# Substitutions at an antibody's interface with a bacterial regulator

The target was the bacterial iron-only hydrogenase system regulator: MDLRIAIVGIIVEDIKVSDKVNEVLHEYSQYIEGRMGLPKVDENVNVISIVMKAPQDEISAMTGKIGMIENVNCKAVYSRA

The starting antibody Fv, numbered sequentially along each chain, was: VH: QVQLVQSGAEVKKPGSSVKVSCKASGGSISYLTISWVRQAPGQGLEWMGWIIHAFDDKNYAQKFQGRVIITADESSNTAYMELNSLKSEDTAVYYCAKDLGNSGYGVVRIENSGLDIWGQGTMVTVSS VL: DIVLTQTPLSLPVSLGDQASISCRSSQSLLESYGSRNLHWYLQKPGQSPKLLIYKVSNRFSGVPDRFSGSGSGTDFTLKISRVEAEDLGVYFCSQSPVGGPITFGAGTKLELK

Computed backbone of the complex, before any changes:
Amino acid sequence: MDLRIAIVGIIVEDIKVSDKVNEVLHEYSQYIEGRMGLPKVDENVNVISIVMKAPQDEISAMTGKIGMIENVNCKAVYSRA
Amino acid sequence: QVQLVQSGAEVKKPGSSVKVSCKASGGSISYLTISWVRQAPGQGLEWMGWIIHAFDDKNYAQKFQGRVIITADESSNTAYMELNSLKSEDTAVYYCAKDLGNSGYGVVRIENSGLDIWGQGTMVTVSS
Amino acid sequence: DIVLTQTPLSLPVSLGDQASISCRSSQSLLESYGSRNLHWYLQKPGQSPKLLIYKVSNRFSGVPDRFSGSGSGTDFTLKISRVEAEDLGVYFCSQSPVGGPITFGAGTKLELK
């Protein structure tokens, strides 16, 4: 099983969708090495940064689920390994 | 630097509810990860859930799902734990505690580093 | 949920003794995806728990160096090289994934013979 390390950036631009974002993060919590966030970077904007160590498919699944939420942008940056 | 002070002891009847408060000082409650942990007399520690108010993020232990409500109020700098449908086995000391590395300002970190600051505890006695 | 089993449940000692407390997890914490870390707390009579060791082996601020933590996988140990009166109380191990549910061991009471 090939584990990847990735940084996942999440920009939440509507606090009404926070529950949806949080639910996905809880679903994938076993893969999360660390999380930091800066709330209210702008009036209705929260920023969350996550370090994951997981199989590629799981990282892609989480980022895809979060990225499909309205007013949420989610991107992963993978380690070169 | 962060301190957590809890509300006083309560005596409750079975079937009622209790709401315990946890007031923070030295930092904003919204920027802390606050866990609630209980301890029945002579027993061990049992985690009930946590809140990160700044992100509207809550997580409840499965055992308490549906009976516990964890909230926070930014204007009073206070977190709350409400436990409904009380039974005698809910008699316990209830603690609030924060994650290590949370300063109560700016960046909120969740690094799985343990609970460094605890409230003094609130005894809740449920008797018929 | 991961179950943490502490042994012994009661540990009678004389002051100056070495003490060793075990915590065993139902699943390997080493092979978990993401970070699952084991922590140790001390609860003295009538007090709130206090963080002692975090992330297996790191002493929390102000904790004397007679306390050490070790282990990996499923087996973790807290050692006290020379027990002092202020060390008496109940020791708990705990674990959690990042942002996930926390579980605790049942506790080990360190008490005088």

All structures and effects described here were predicted rather than measured, and real binding may differ.

## Heavy CDR3 and the neighboring loops

The first variant modeled was heavy Asn112Gly, and it appeared to enhance binding. Neither residue at this CDR3 position made a lasting target contact, and heavy Phe55 stopped resting against target Leu38, so the contacts did not explain the gain. This variant became the parent sequence, the base for further substitutions.

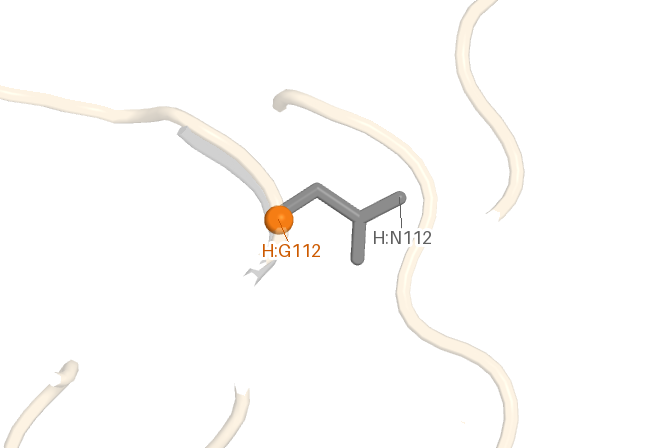
Heavy Asn112Gly is shown with the old side chain in gray and the new in orange, with no target residue (blue in close-ups) near enough to draw. The close-ups each come from a single predicted structure, whose polar contacts are dashed; the text follows the consensus of the predictions, so the two can differ.

Calculations indicated that heavy Asp56Glu + light Ser35Ile + light Gly99Gln disfavored complex formation. In heavy CDR2, Glu56 kept the backbone hydrogen bond to target Asn22 and reached target Ser18, while Gln99 in light CDR3 only grazed the target. In light CDR1, Ile35 still lay against target Glu33 but lost the backbone hydrogen bond to it. That loss may have mattered, although no substitution could be blamed individually.

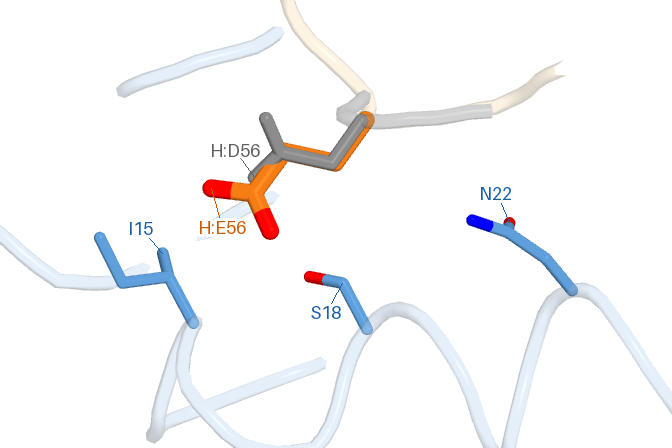
Heavy Asp56Glu is shown with target Ile15, Ser18 and Asn22.

For heavy Val108Pro, predicted binding was far lower. Valine had joined CDR3 to a target strand through a hydrogen bond between its backbone and that of target Gly37. Proline lacks an amide hydrogen and restricts backbone geometry, so it probably disrupted this pairing, but no reliable bound structure emerged.

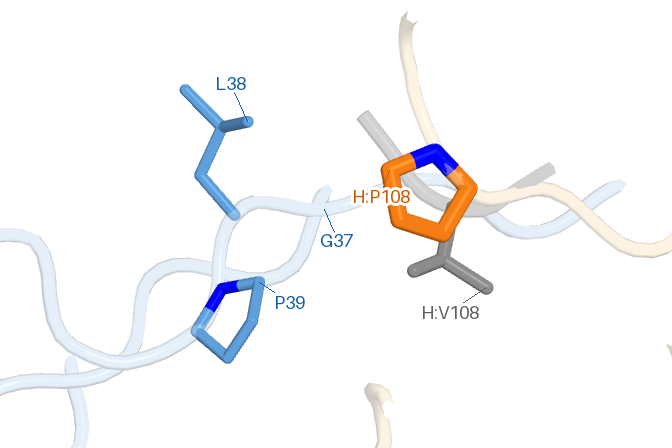
Heavy Val108Pro is shown with target Gly37, Leu38 and Pro39.

Relative to the parent sequence, heavy Gly106Ala made the antibody a far poorer predicted binder. Glycine had skimmed target Gly37, Leu38 and Pro39, whereas the alanine variant could not be placed with any certainty. The loop may have needed glycine's small size or unusual backbone freedom.

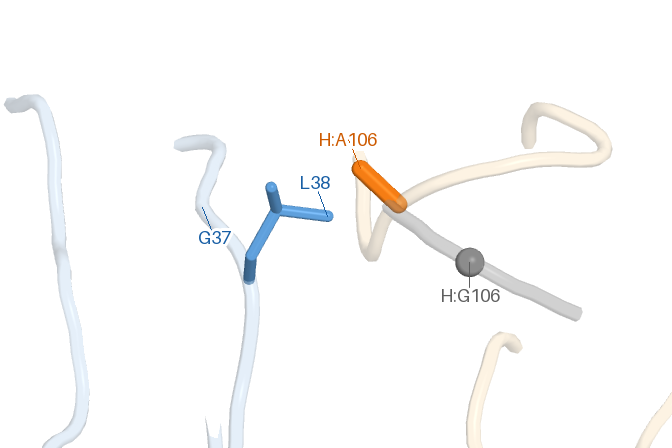
Heavy Gly106Ala is shown with target Gly37 and Leu38.

## Heavy CDR2 and the target helix

With heavy Asp56Lys, the antibody was expected to grip the target about as tightly as the parent sequence did. Lysine preserved the backbone hydrogen bond to target Asn22 and lay against target Ile15 and Ser18, while heavy Phe55 regained target Leu38. Neither these contacts nor the reversed charge brought a clear benefit, and aspartate stayed.

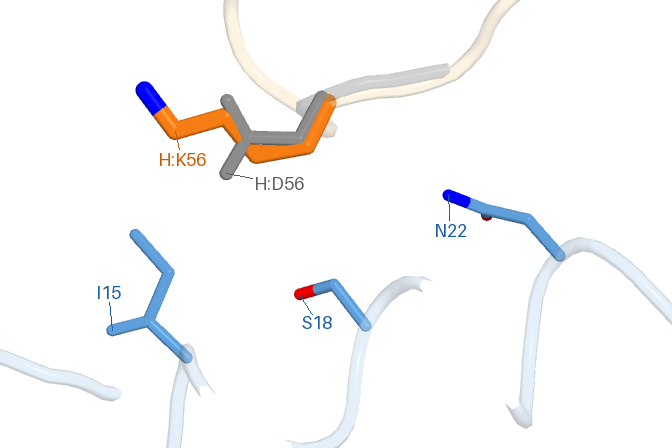
Heavy Asp56Lys is shown with target Ile15, Ser18 and Asn22.

Heavy Asp56Tyr was modeled next, and it appeared to strengthen binding. Tyrosine also met target Ile15 and Ser18, kept the bond to target Asn22, and restored the contact between heavy Phe55 and target Leu38. Since lysine had done the same, the difference plausibly lay in packing quality: a rigid aromatic ring can cover a partly nonpolar patch better than a flexible, charged chain. Tyr56 entered the parent sequence.

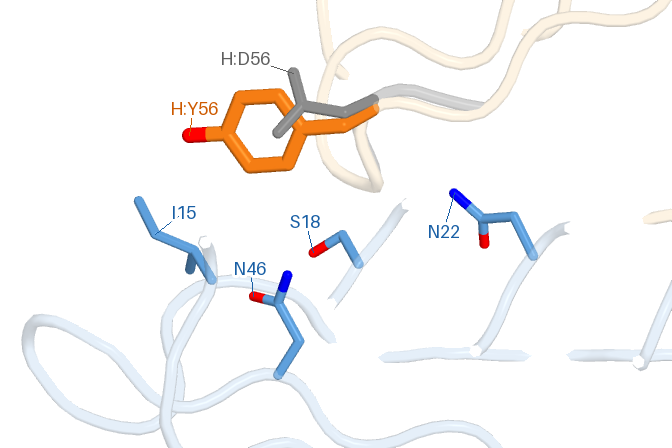
Heavy Asp56Tyr is shown with target Ile15, Ser18, Asn22 and Asn46.

## The two CDR3 loops and their surroundings

Calculations indicated that light Gly99Ile was neutral toward complex formation. Glycine had only brushed target Ser29, whereas isoleucine settled against Leu25, His26 and Ser29 on the target helix. This added packing was not enough on its own, and the parent sequence was unchanged.

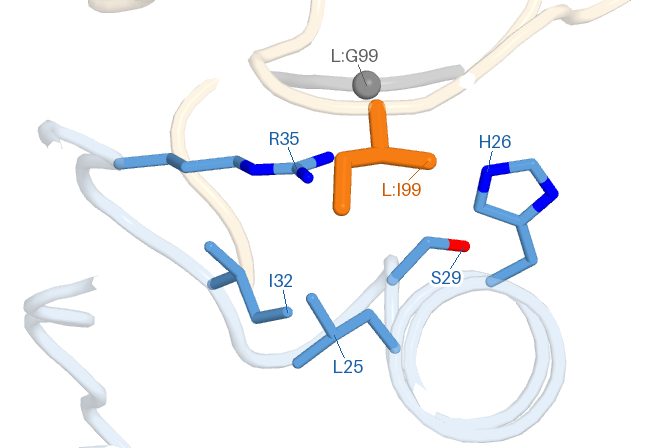
Light Gly99Ile is shown with target Leu25, His26, Ser29, Ile32 and Arg35.

For heavy Gly106Asn, predicted binding was lower. Asparagine made the same glancing contacts as glycine with target Gly37, Leu38 and Pro39. It was less damaging than the smaller alanine, which suggested that backbone shape mattered more than bulk, since asparagine adopts glycine-like conformations more readily.

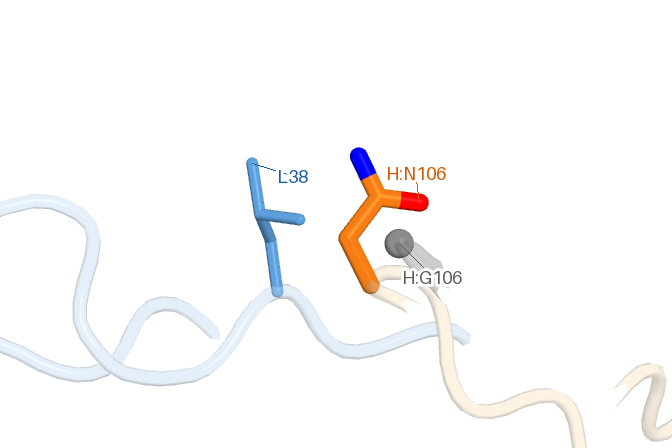
Heavy Gly106Asn is shown with target Leu38.

Relative to the parent sequence, heavy Ile52Leu + light Pro97Gln + light Gly99Ile gave a better predicted binder. Heavy Leu52 in CDR2, like the isoleucine before it, only grazed target Arg35. Light Gln97 came lightly against target Ser29 and Gln30, where proline had made no stable contact. Light Ile99 now spanned target Leu25, His26, Ser29, Ile32 and Arg35, and light Val98 also reached target Arg35, although light Ser35 lost its backbone hydrogen bond to target Glu33.

Because Gly99Ile alone had been neutral, the gain apparently needed at least one of its companions. Removing the proline may have let light CDR3 settle closer, but no variant isolated that effect. All three substitutions were carried forward.

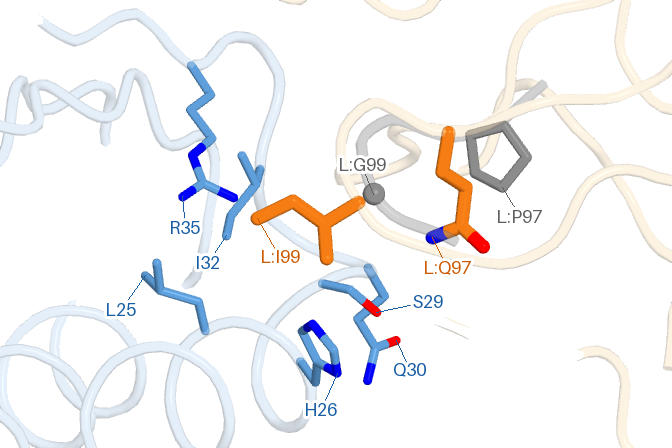
Light Gly99Ile and Pro97Gln are shown with target Leu25, His26, Ser29, Gln30, Ile32 and Arg35.

With heavy Glu111Asp, the expected grip on the target was about that of the new parent sequence. Both acidic side chains made only marginal contact with target Glu33, so shortening this CDR3 residue probably had little to disturb. Glutamate was retained.

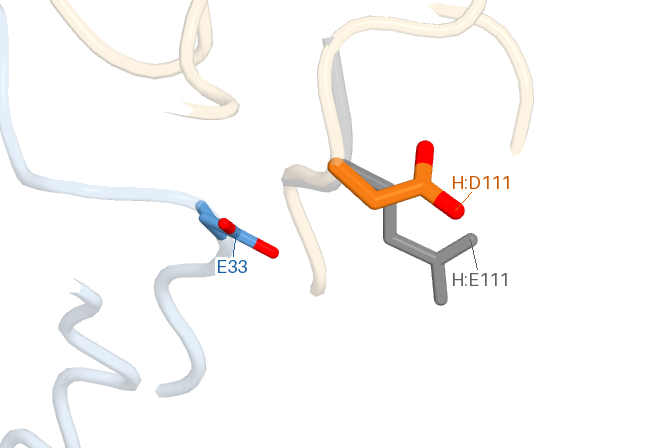
Heavy Glu111Asp is shown with target Glu33.

Heavy Tyr31Val + heavy Asp57Glu + heavy Val108Pro was modeled next, and it appeared to impair binding severely. In the parent sequence, Tyr31 in CDR1 rested on target Pro39, and Val108 paired with target Gly37. Asp57 in CDR2 lay against target Asn22, hydrogen-bonded to target His26 and formed a salt bridge with target Arg35. The variant gave no trustworthy complex for comparison. Val108Pro had been very damaging alone and could have accounted for the result, leaving the effect of Asp57Glu unknown.

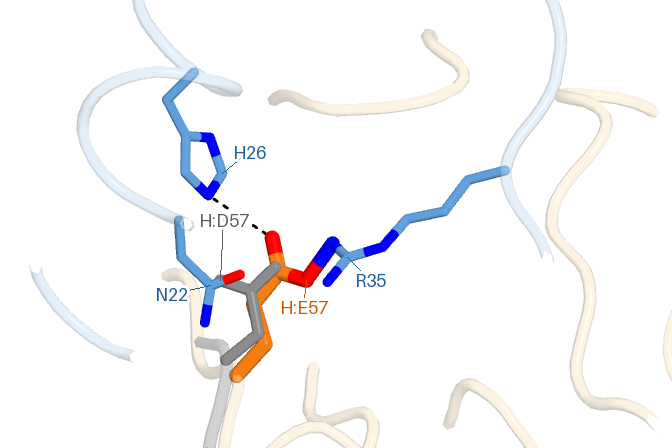
Heavy Asp57Glu is shown with target Asn22, His26 and Arg35.

## The CDR1 loops

Calculations indicated that light Glu31Leu neither favored nor disfavored complex formation. Glutamate had no persistent target contact, and leucine only just reached target Leu3, probably too little for useful hydrophobic burial. It was not adopted.

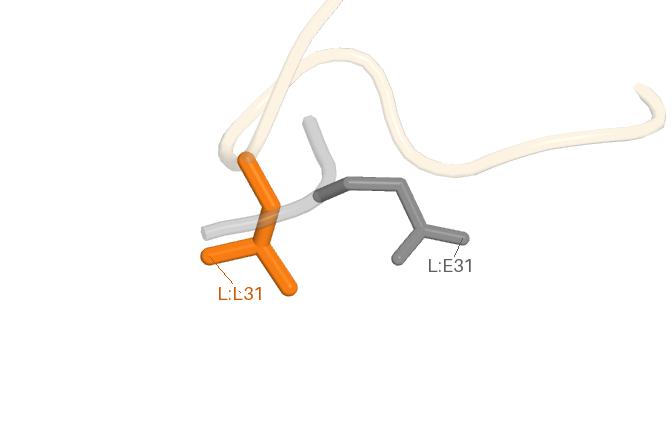
Light Glu31Leu is shown with no target residue near enough to draw.

For heavy Tyr31Val alone, predicted binding held steady. The smaller valine kept only a faint contact with target Pro39, while light Ser35 gained packing against target Gln30. Tyrosine stayed in the parent sequence, but its ring seemed dispensable, making this substitution an unlikely cause of the earlier triple variant's decline.

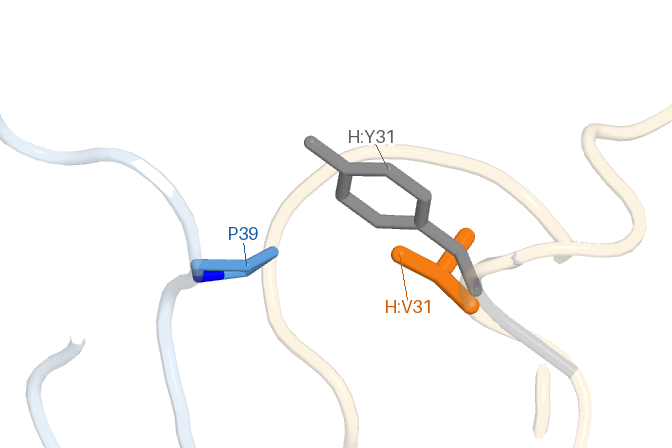
Heavy Tyr31Val is shown with target Pro39.

Relative to the parent sequence, light Ser32Gly gave an equivalent predicted binder. Serine had skimmed target Leu3 and Lys53, and glycine skimmed only Leu3. The hydroxyl group apparently contributed little, and the substitution was set aside.

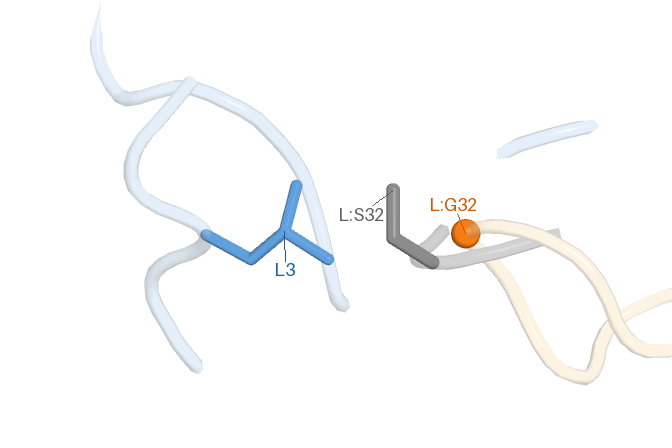
Light Ser32Gly is shown with target Leu3.

## The CDR3 loops near the target strand

With heavy Leu100Met, the antibody was expected to hold the target about as tightly as before. Neither hydrophobic side chain engaged the target consistently, which fitted the lack of effect. Leucine remained.

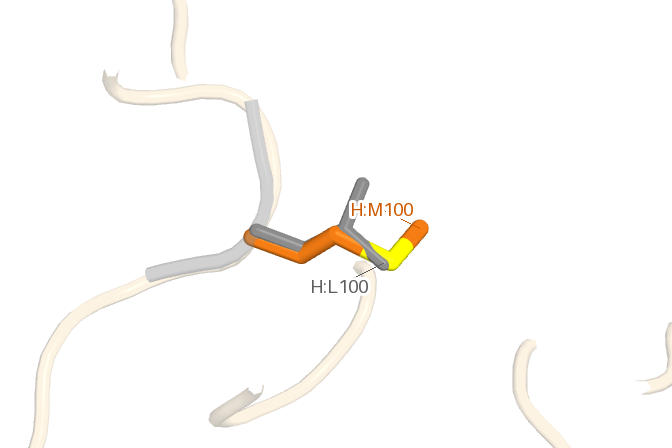
Heavy Leu100Met is shown with no target residue near enough to draw.

When light Val98Leu was modeled, it appeared to weaken binding. Leucine kept valine's packing against target Ile32, Glu33 and Gly34 but lost target Arg35. New backbone hydrogen bonds from light Gly34 to target Gln30 and Glu33 did not compensate. The compact, beta-branched valine probably fitted this surface better, and it was retained.

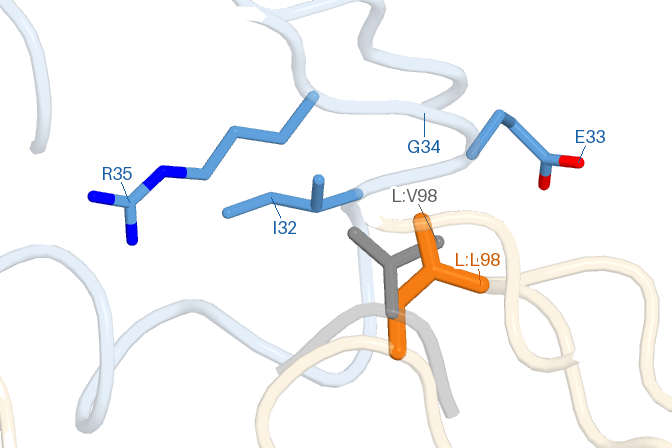
Light Val98Leu is shown with target Ile32, Glu33, Gly34 and Arg35.

For heavy Glu111Leu, computed binding was about the same. Leucine grazed target Gly34 as well as Glu33, and light Ser35 came against target Gln30. Removing a negative charge near target Glu33 brought no clear gain, suggesting that any repulsion had been minor, and the substitution was not kept.

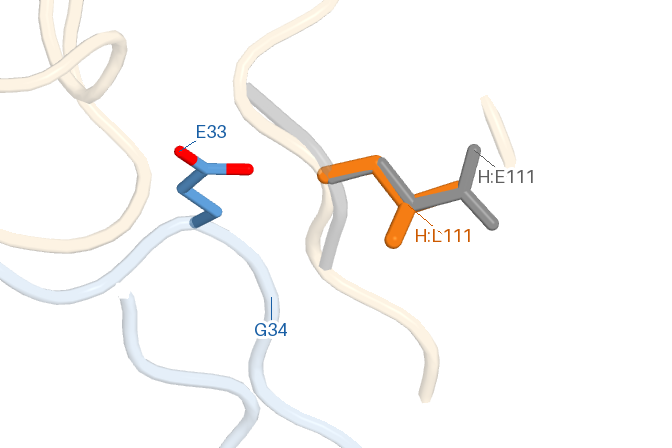
Heavy Glu111Leu is shown with target Glu33 and Gly34.

## The whole interface

The best design carried heavy Ile52Leu + Asp56Tyr + Asn112Gly and light Pro97Gln + Gly99Ile. It was predicted to bind far better than the starting antibody, with a confidently modeled interface.

Its sequence was: VH: QVQLVQSGAEVKKPGSSVKVSCKASGGSISYLTISWVRQAPGQGLEWMGWILHAFYDKNYAQKFQGRVIITADESSNTAYMELNSLKSEDTAVYYCAKDLGNSGYGVVRIEGSGLDIWGQGTMVTVSS VL: DIVLTQTPLSLPVSLGDQASISCRSSQSLLESYGSRNLHWYLQKPGQSPKLLIYKVSNRFSGVPDRFSGSGSGTDFTLKISRVEAEDLGVYFCSQSQVIGPITFGAGTKLELK

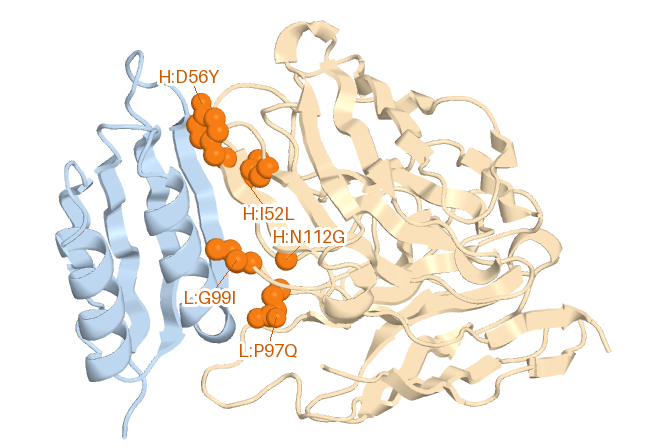
The final complex is shown with the target in pale blue, the antibody in pale orange and the side chains that differ from the start as orange spheres.

The predictions favored a heavy CDR3 that paired with the target strand, with the backbones of heavy Val108 and Ile110 bonded to those of target Gly37 and Arg35. They preferred glycine at heavy 106 and, for reasons the contacts did not reveal, at heavy 112.

In heavy CDR2, they favored an aromatic Tyr56 against target Ile15 and Ser18. Beside it, heavy Phe55 covered target Gly37, Leu38, Pro39, Asn46 and Ile48, and the acidic heavy Asp57 engaged target His26 and Arg35, although neither was varied alone. In light CDR3, they favored a compact Val98 against the strand and a hydrophobic Ile99 against the helix, the latter only in the variant that also carried light Gln97 and heavy Leu52.

Heavy 31, 100 and 111 and light 31 and 32 tolerated the substitutions tried without benefiting. The changes to avoid, according to the predictions, were proline at heavy 108, alanine or asparagine at heavy 106, and leucine at light 98.